# Mutations in a minibinder against Nocardia HspQ

The target was the heat shock protein HspQ from Nocardia.

Target sequence: MTEAKFAVGDRVRHVSIGRHGVVVAVDTEYSPAHDENDLSLNPSVRDSPWYRVTLEDENGQPVETYLSESQIDSE

Starting binder sequence: SRSILVNFYLRKLPGRDKFRVEAIVFDENGRVVQRAEIDVDLSKLNIVVLDDEVAPDSAFVRLPPGEYKGLTAEVRLLQ

The predicted pose of the binder on its target:
Amino acid sequence: MTEAKFAVGDRVRHVSIGRHGVVVAVDTEYSPAHDENDLSLNPSVRDSPWYRVTLEDENGQPVETYLSESQIDSE
Amino acid sequence: SRSILVNFYLRKLPGRDKFRVEAIVFDENGRVVQRAEIDVDLSKLNIVVLDDEVAPDSAFVRLPPGEYKGLTAEVRLLQ
Repeated sequence: MTEAKFAVGDRVRHVSIGRHGVVVAVDTEYSPAHDENDLSLNPSVRDSPWYRVTLEDENGQPVETYLSESQIDSE
Repeated sequence: SRSILVNFYLRKLPGRDKFRVEAIVFDENGRVVQRAEIDVDLSKLNIVVLDDEVAPDSAFVRLPPGEYKGLTAEVRLLQ
């Protein structure tokens, strides 16, 4: 059983962008219903937890997105 | 001015972690409203990406002032 590193309400940072956000939902594995991409991901990314995250843009405005655990750290 | 978040997937080419991509943003009528070059560094991910694996990344793309509906984006590898 893969256990998620983050939980709903946790504050996280996007590793590429550097913006902060809050976890609003956790999937123990990739869910196509939350992502509109049709490309196949490699198994190590698909089988890891995915998160709905509300990020802040440069103006402090919320942006909802769907991120792999590999894309976030604790803030 | 405002930005949109562009999410994309990139296949890691053998022997390198850094890539440059172009994001092209379209409005609901298919008109290009912005182009941006994005530097990608797959070593920033909290997972080891093996050669030829597909990995996720994101970037904010700043838009010119205006009202926009139905924005989409396409991403292509430059280098």

All structures and effects were computed rather than measured, with each mutant judged by comparing predicted interfaces.

## Ile47 to Phe

Changing binder Ile47 to Phe was expected to hurt badly relative to the starting design, which served as the first template. Ile47 sat in a loop and rested against target Ser44 and Ser70. With Phe there, the binder could not be placed reliably on the target. A rigid aromatic ring may have been a poor match for these small, polar residues.

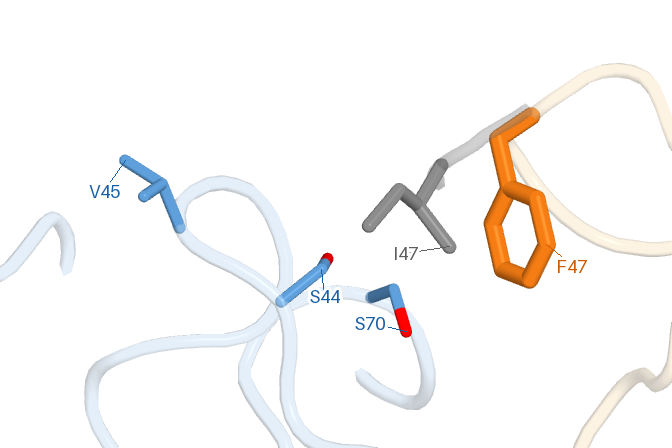
Binder Ile47 to Phe, with the old side chain in gray, the new one in orange, and target Ser44, Val45 and Ser70 in blue. The close-ups each come from a single predicted structure, whose polar contacts are dashed; only those that persist from model to model count as bonds in the text.

## Asp57 to Pro

Mutating binder Asp57 to Pro was predicted to hurt severely. The aspartate, in strand 4, had formed a hydrogen bond with target Ser16, and the mutant had no dependable docked position. Proline lacks both the carboxylate and a backbone NH, so it could have cost the hydrogen bond and disturbed the strand at once.

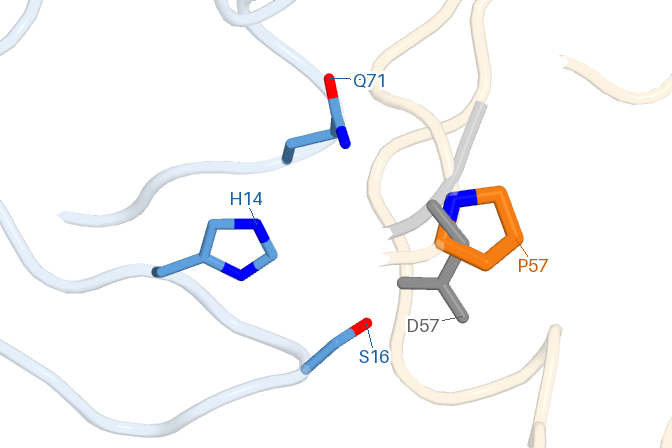
Binder Asp57 to Pro, overlaid on the template's pose, with target His14, Ser16 and Gln71.

## Ile47 to Lys

Replacing binder Ile47 with Lys was expected to help, and this mutant became the template. Lys47 kept the contact with target Ser70 but gave up the one with Ser44. Nearby, binder Val54 took over from Glu53 in packing against target Asn42, and binder Asn46 lost its hydrogen bond to target Asp73.

A flexible side chain with a charged tip may have suited this polar, somewhat acidic patch better than Ile or Phe, although the contacts alone did not explain the gain.

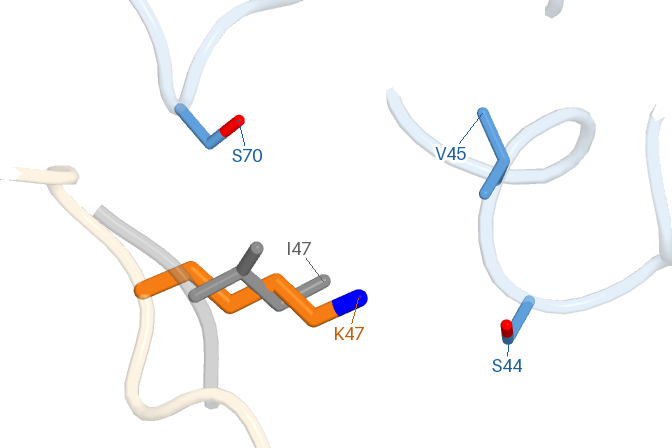
Binder Ile47 to Lys beside target Ser44, Val45 and Ser70.

## Leu45 to Asn and Ser58 to Gln

Together, the binder mutations Leu45 to Asn and Ser58 to Gln were expected to hurt greatly. In the template, the loop residue Leu45 lay against target Ser70 and Gln71. Binder Ser58, in strand 4, hydrogen-bonded to target His14 and Gln71 and fitted against His14 and Ile17.

The mutant's placement was too uncertain to read new contacts from. Asn offers less nonpolar surface than Leu, and Gln may have been too long for the serine's niche, but the two effects could not be separated.

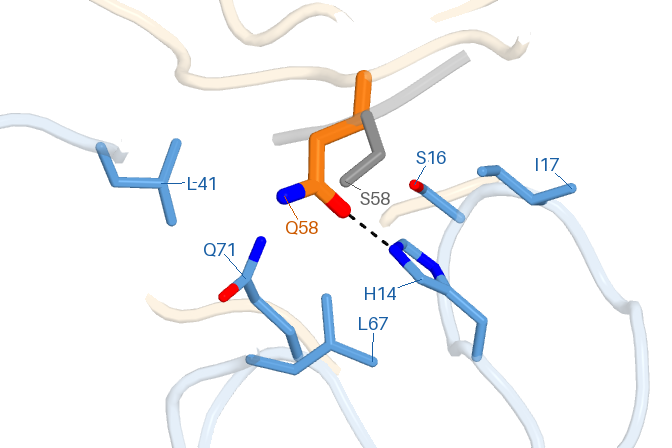
Binder Ser58 to Gln among target His14, Ser16, Ile17, Leu41, Leu67 and Gln71.

## Leu45 to Tyr

The binder mutation Leu45 to Tyr was predicted to hurt substantially. Whereas leucine had fitted against target Ser70 and Gln71, tyrosine gave no trustworthy model of the complex. Its longer, flatter side chain may not have fitted the space that the branched leucine occupied.

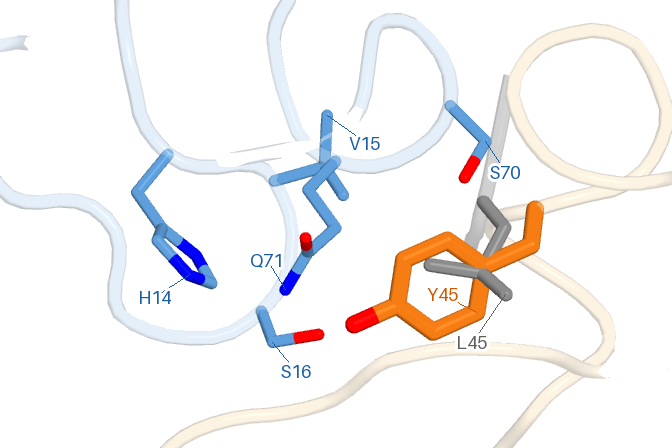
Binder Leu45 to Tyr, superimposed on the template's pose, with target His14, Val15, Ser16, Ser70 and Gln71.

## Lys47 to Arg and Glu53 to Leu

Combining Lys47 to Arg with Glu53 to Leu in the binder was expected to hurt a great deal. Like the lysine, Arg47 touched target Ser70, and it added a salt bridge to target Asp73 and hydrogen bonds to the backbone of Glu69, Ser70 and Ile72. In binder strand 4, Glu53 had only grazed target Ser44, and Leu53 made no lasting contact.

The binder also moved. Its Asn7 reached the backbone of target Tyr66 and its Tyr9 met target Asn42, but binder Leu5, Tyr9 and Leu45 lost their packing with target Val63, Leu39 and Ser70, respectively. The new polar bonds apparently did not repay these losses, though neither mutation could be blamed alone.

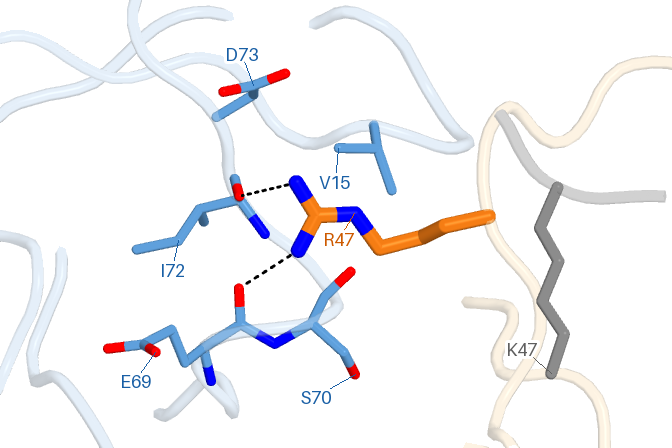
Binder Lys47 to Arg, with the template overlaid on the new pose, near target Val15, Glu69, Ser70, Ile72 and Asp73.

## Ser3 to Gly

Trimming binder Ser3 to Gly was expected to hurt. This strand 1 serine had hydrogen-bonded to target Glu58, which glycine only brushed, and binder Phe60 also lost contact with target Val63. The hydroxyl probably helped to secure this end of the interface, and glycine may also have loosened the strand.

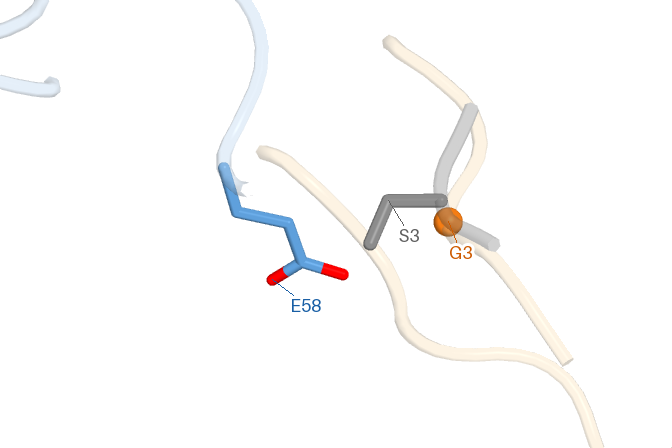
Binder Ser3 to Gly next to target Glu58.

## Asn7 to Val and Pro56 to Val

The paired binder mutations Asn7 to Val and Pro56 to Val were predicted to hurt severely. Asn7, in strand 1, had made a hydrogen bond to target Thr65, while Pro56, in strand 4, leaned on target Gln71. No clear binding arrangement emerged for the mutant. A valine side chain can neither hydrogen-bond like asparagine nor restrain the backbone like proline, so either change could have been responsible.

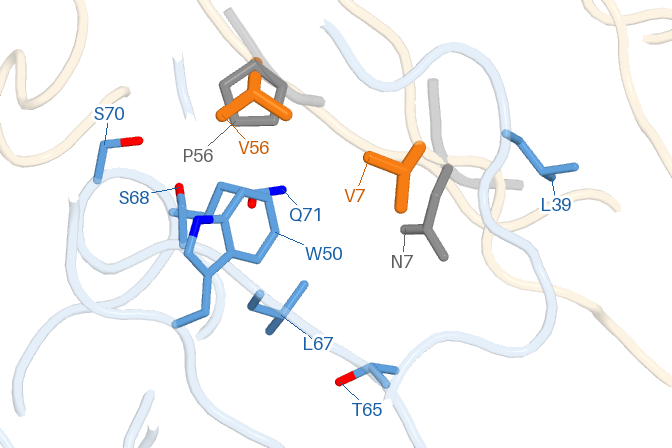
Binder Pro56 to Val and Asn7 to Val, with target Leu39, Trp50, Thr65, Leu67, Ser68, Ser70 and Gln71.

## Leu45 to Phe

Exchanging binder Leu45 for Phe was expected to hurt badly. The ring lay against target Ser16 instead of Ser70 and Gln71, and the binder shifted. Binder Asn7 gained a backbone hydrogen bond with target Leu39 and a contact with Ser40. However, binder Asn46 lost its backbone pairing with target Ser70, and binder Leu5 and Tyr9 came away from target Val63 and Leu39.

Taken with the tyrosine mutant, this suggested that position 45 depended on leucine's shape, and that hydrophobicity alone was not enough.

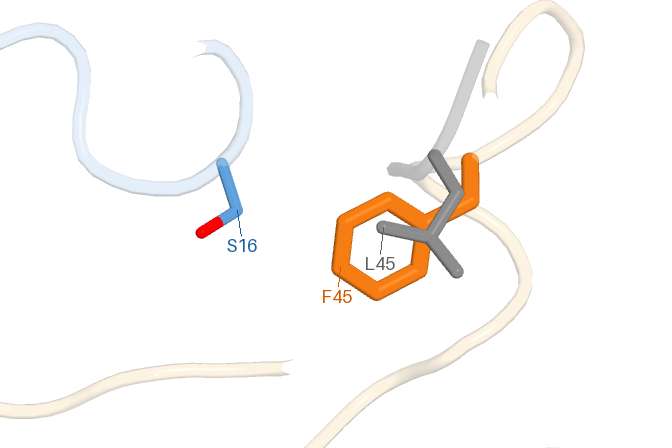
Binder Leu45 to Phe near target Ser16, with the template superimposed on the new pose.

## Glu53 to Thr

In binder strand 4, Glu53 to Thr was expected to hurt greatly. The glutamate had made only glancing contact with target Ser44, yet the mutant could not be docked with any certainty. So light a contact did not explain the size of the effect. The result did suggest that losing Glu53 could have contributed to the outcome of the earlier Arg47 and Leu53 mutant.

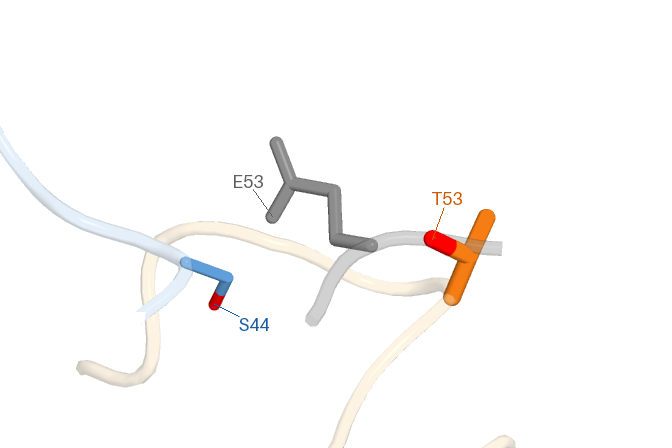
Binder Glu53 to Thr beside target Ser44.

## Asp52 to Gly

The prediction for binder Asp52 to Gly was that it would hurt. Asp52, in strand 4, had no persistent partner on the target, and glycine merely skimmed target Asn42. The contacts offered no explanation, although extra backbone flexibility was a possible cause.

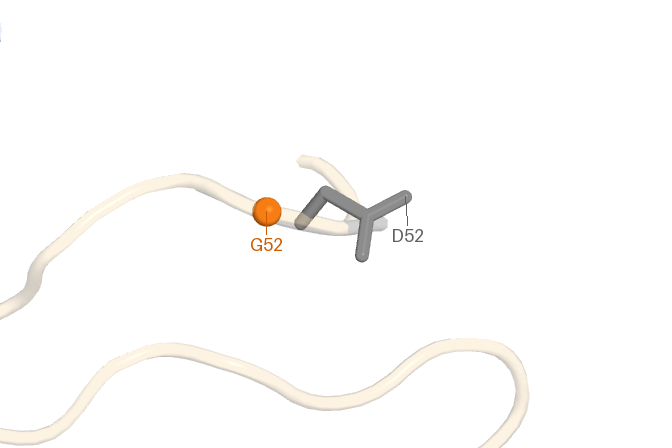
Binder Asp52 to Gly, with no target residue close enough to be drawn.

## Tyr9 to Ile

Converting binder Tyr9 to Ile was expected to hurt substantially. In the template, this strand 1 tyrosine nestled against target Leu39 and Trp50, whereas the mutant's position on the target was left in doubt. Isoleucine is hydrophobic and suits strands, but it probably lacked the reach and flat face that the ring presented to this patch.

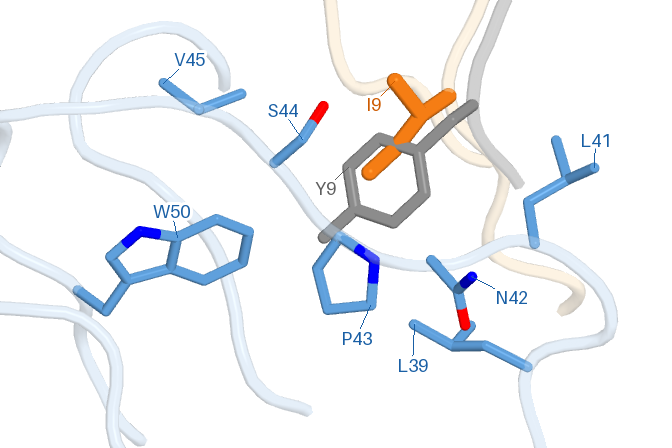
Binder Tyr9 to Ile, with target Leu39, Leu41, Asn42, Pro43, Ser44, Val45 and Trp50.

## Leu45 to Gly and Asn46 to Thr

Changing binder Leu45 to Gly along with Asn46 to Thr was predicted to hurt severely. Leu45 had covered target Ser70 and Gln71. Binder Asn46 had rested on target Ser70, paired with it backbone to backbone, and hydrogen-bonded to the backbone of target Ile72. Neither replacement held a steady contact.

The binder settled differently, with its Asn7, Tyr9 and Leu50 meeting target Gln71, Pro43 and Val45, while its Ser3, Leu5 and Tyr9 left target Glu58, Val63 and Leu39. The loop appeared to act as an anchor for the whole interface, though each mutation's share was unknown.

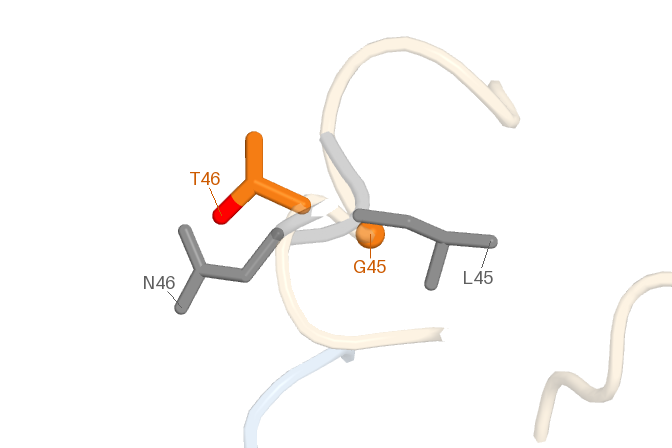
Binder Asn46 to Thr and Leu45 to Gly, with the template overlaid on the new pose and no target residue near enough to show.

## Tyr9 to Pro

Proline in place of binder Tyr9 was expected to hurt badly. The ring's packing with target Leu39 and Trp50 dwindled to a faint touch on Leu39, and the binder changed position. Binder Asn7 gained hydrogen bonds to target Gln71 and the Tyr66 backbone, and binder Phe60 reached target Leu55. Meanwhile, binder Ser3, Leu5 and Leu45 parted from target Glu58, Val63 and Ser70.

As with isoleucine, the missing ring was a likely cause, and proline may also have distorted strand 1.

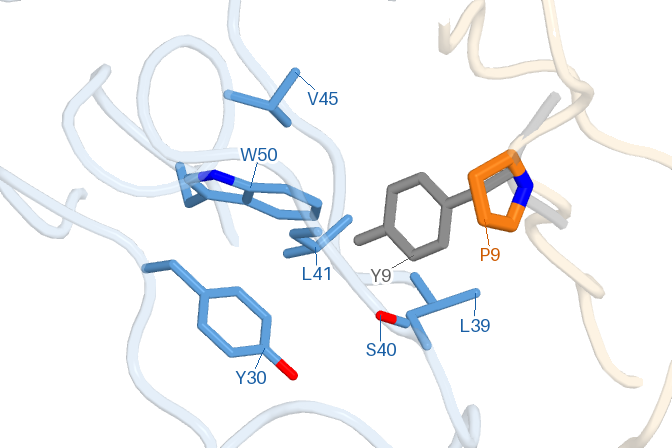
Binder Tyr9 to Pro, with target Tyr30, Leu39, Ser40, Leu41, Val45 and Trp50.

## Lys44 to Phe and Pro56 to Tyr

Made together, binder Lys44 to Phe and Pro56 to Tyr were expected to hurt a great deal. The loop residue Lys44 had lightly touched target Val15 and Ser16, and binder Pro56 had sat against target Gln71. The mutant yielded no reliable complex. Both mutants that replaced Pro56 fared poorly, which hinted that its compact ring mattered, but each carried a second mutation.

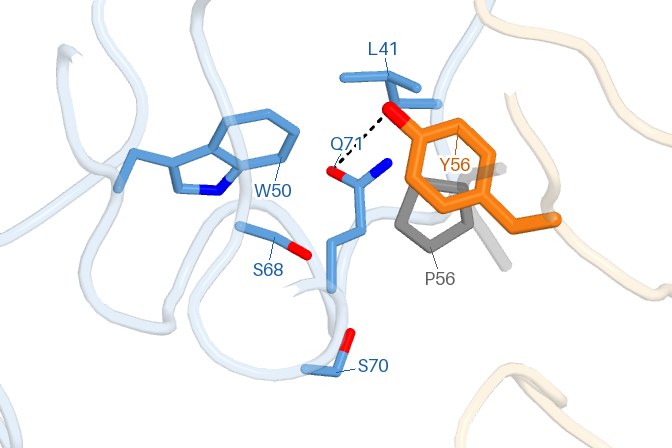
Binder Pro56 to Tyr near target Leu41, Trp50, Ser68, Ser70 and Gln71.

## Asp17 to Asn

Mutating binder Asp17 to Asn was expected to help, and it joined Lys47 in the template. Neither residue at this loop position kept up any contact with the target, so the contacts did not account for the gain. Removing a negative charge might have suited the acidic target or the binder's own loop, but this was conjecture.

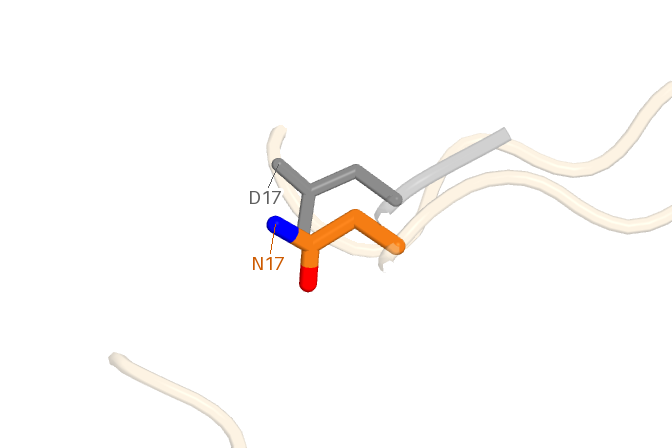
Binder Asp17 to Asn, with no target residue within drawing distance.

## Phe60 to Leu

Shrinking binder Phe60 to Leu was predicted to hurt greatly. From strand 4, the ring had spanned target Ile17, Asp57 and Val63, of which leucine reached only Ile17. The losses spread: binder Leu5 left target Val63, binder Asn7 lost its hydrogen bond to target Thr65, and binder Ser58 left target Ile17. The broad ring probably filled a space that helped to keep strands 1 and 4 seated.

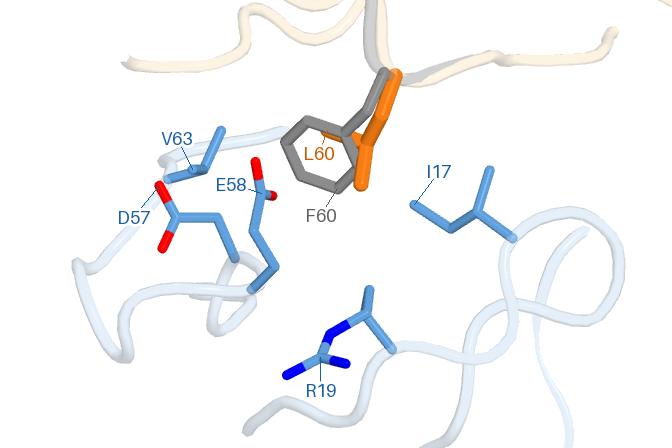
Binder Phe60 to Leu, with target Ile17, Arg19, Asp57, Glu58 and Val63.

## Ala59 to Pro

Binder Ala59 to Pro was expected to hurt severely. Alanine had made only marginal contact with target Ile17, and the mutant had no well-defined placement. A backbone effect seemed likelier than a lost contact, since proline could have bent strand 4 between binder Ser58 and Phe60, both of which engaged the target.

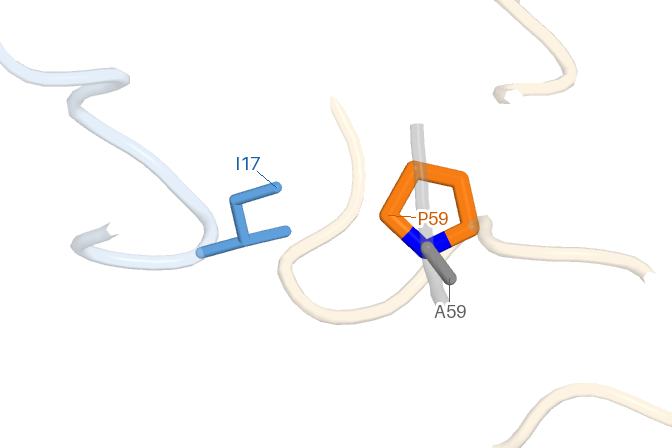
Binder Ala59 to Pro beside target Ile17.

## Tyr9 to Phe and Lys69 to Arg

Pairing binder Tyr9 to Phe with Lys69 to Arg was expected to help, and both mutations were kept. In the template carrying Asn17, Tyr9 had lain against target Asn37 and Leu39. Phe9 instead settled against target Tyr30, Val45 and Trp50, while binder Ser58 lost its contact with target Ile17. Binder position 69, in a loop, had no stable target contact as either Lys or Arg.

Without its hydroxyl, the ring may have entered the aromatic, nonpolar patch more readily. That made Phe9 the more plausible source of the gain, but neither mutation was tested alone.

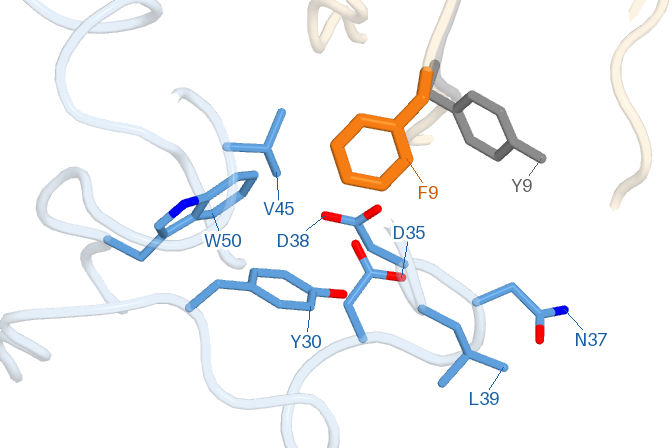
Binder Tyr9 to Phe, with target Tyr30, Asp35, Asn37, Asp38, Leu39, Val45 and Trp50.

## Ile47 to Lys, Asp17 to Asn, Tyr9 to Phe and Lys69 to Arg combined

The best design overall carried these four mutations. Together they were expected to help greatly relative to the starting binder, and the interface was predicted with confidence.

Final binder sequence: SRSILVNFFLRKLPGRNKFRVEAIVFDENGRVVQRAEIDVDLSKLNKVVLDDEVAPDSAFVRLPPGEYRGLTAEVRLLQ

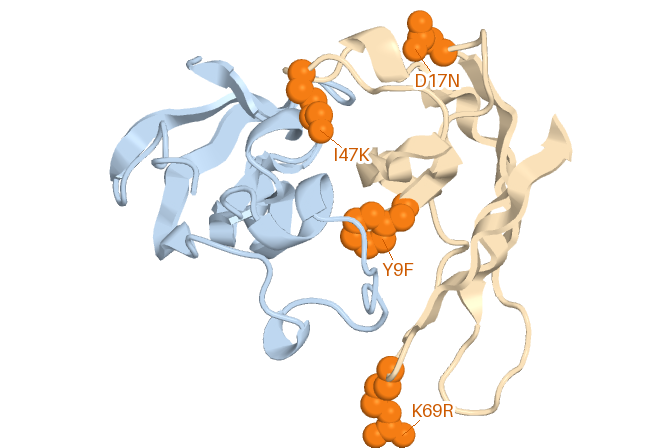
The whole final complex, with the target in pale blue, the binder in pale orange and the side chains that differ from the start as orange spheres.

In binder strand 1, the predictions favored an aromatic ring at position 9, with Phe facing target Tyr30, Val45 and Trp50 in the best design. That design also kept binder Leu5 against target Val63 and Thr65, and binder Asn7 hydrogen-bonded to Thr65. Ser was preferred over Gly at position 3.

In the binder loop beside target Ser70 and Gln71, they favored Leu over aromatic residues at position 45, and Lys over Ile or Phe at 47. Between them, Asn46 supplied hydrogen bonds to the target backbone.

Along binder strand 4, they favored the broad ring of Phe60 against target Ile17, Asp57 bonding to target Ser16, and Glu53, which hydrogen-bonded to target Ser44 in the final model. The best design also retained a compact Pro56 against target Trp50 and Gln71, a small polar Ser58 bonding to target His14 and Gln71, and Arg62 in a salt bridge with target Glu58, although none of these was varied alone.

The predictions argued against aromatic bulk at binder positions 45 and 47, against giving up the rings at 9 and 60, and against new prolines or glycines in the interface strands. Mutants that gained contacts while shifting the binder all fared worse, so the favored designs kept both strands and the loop engaged at once.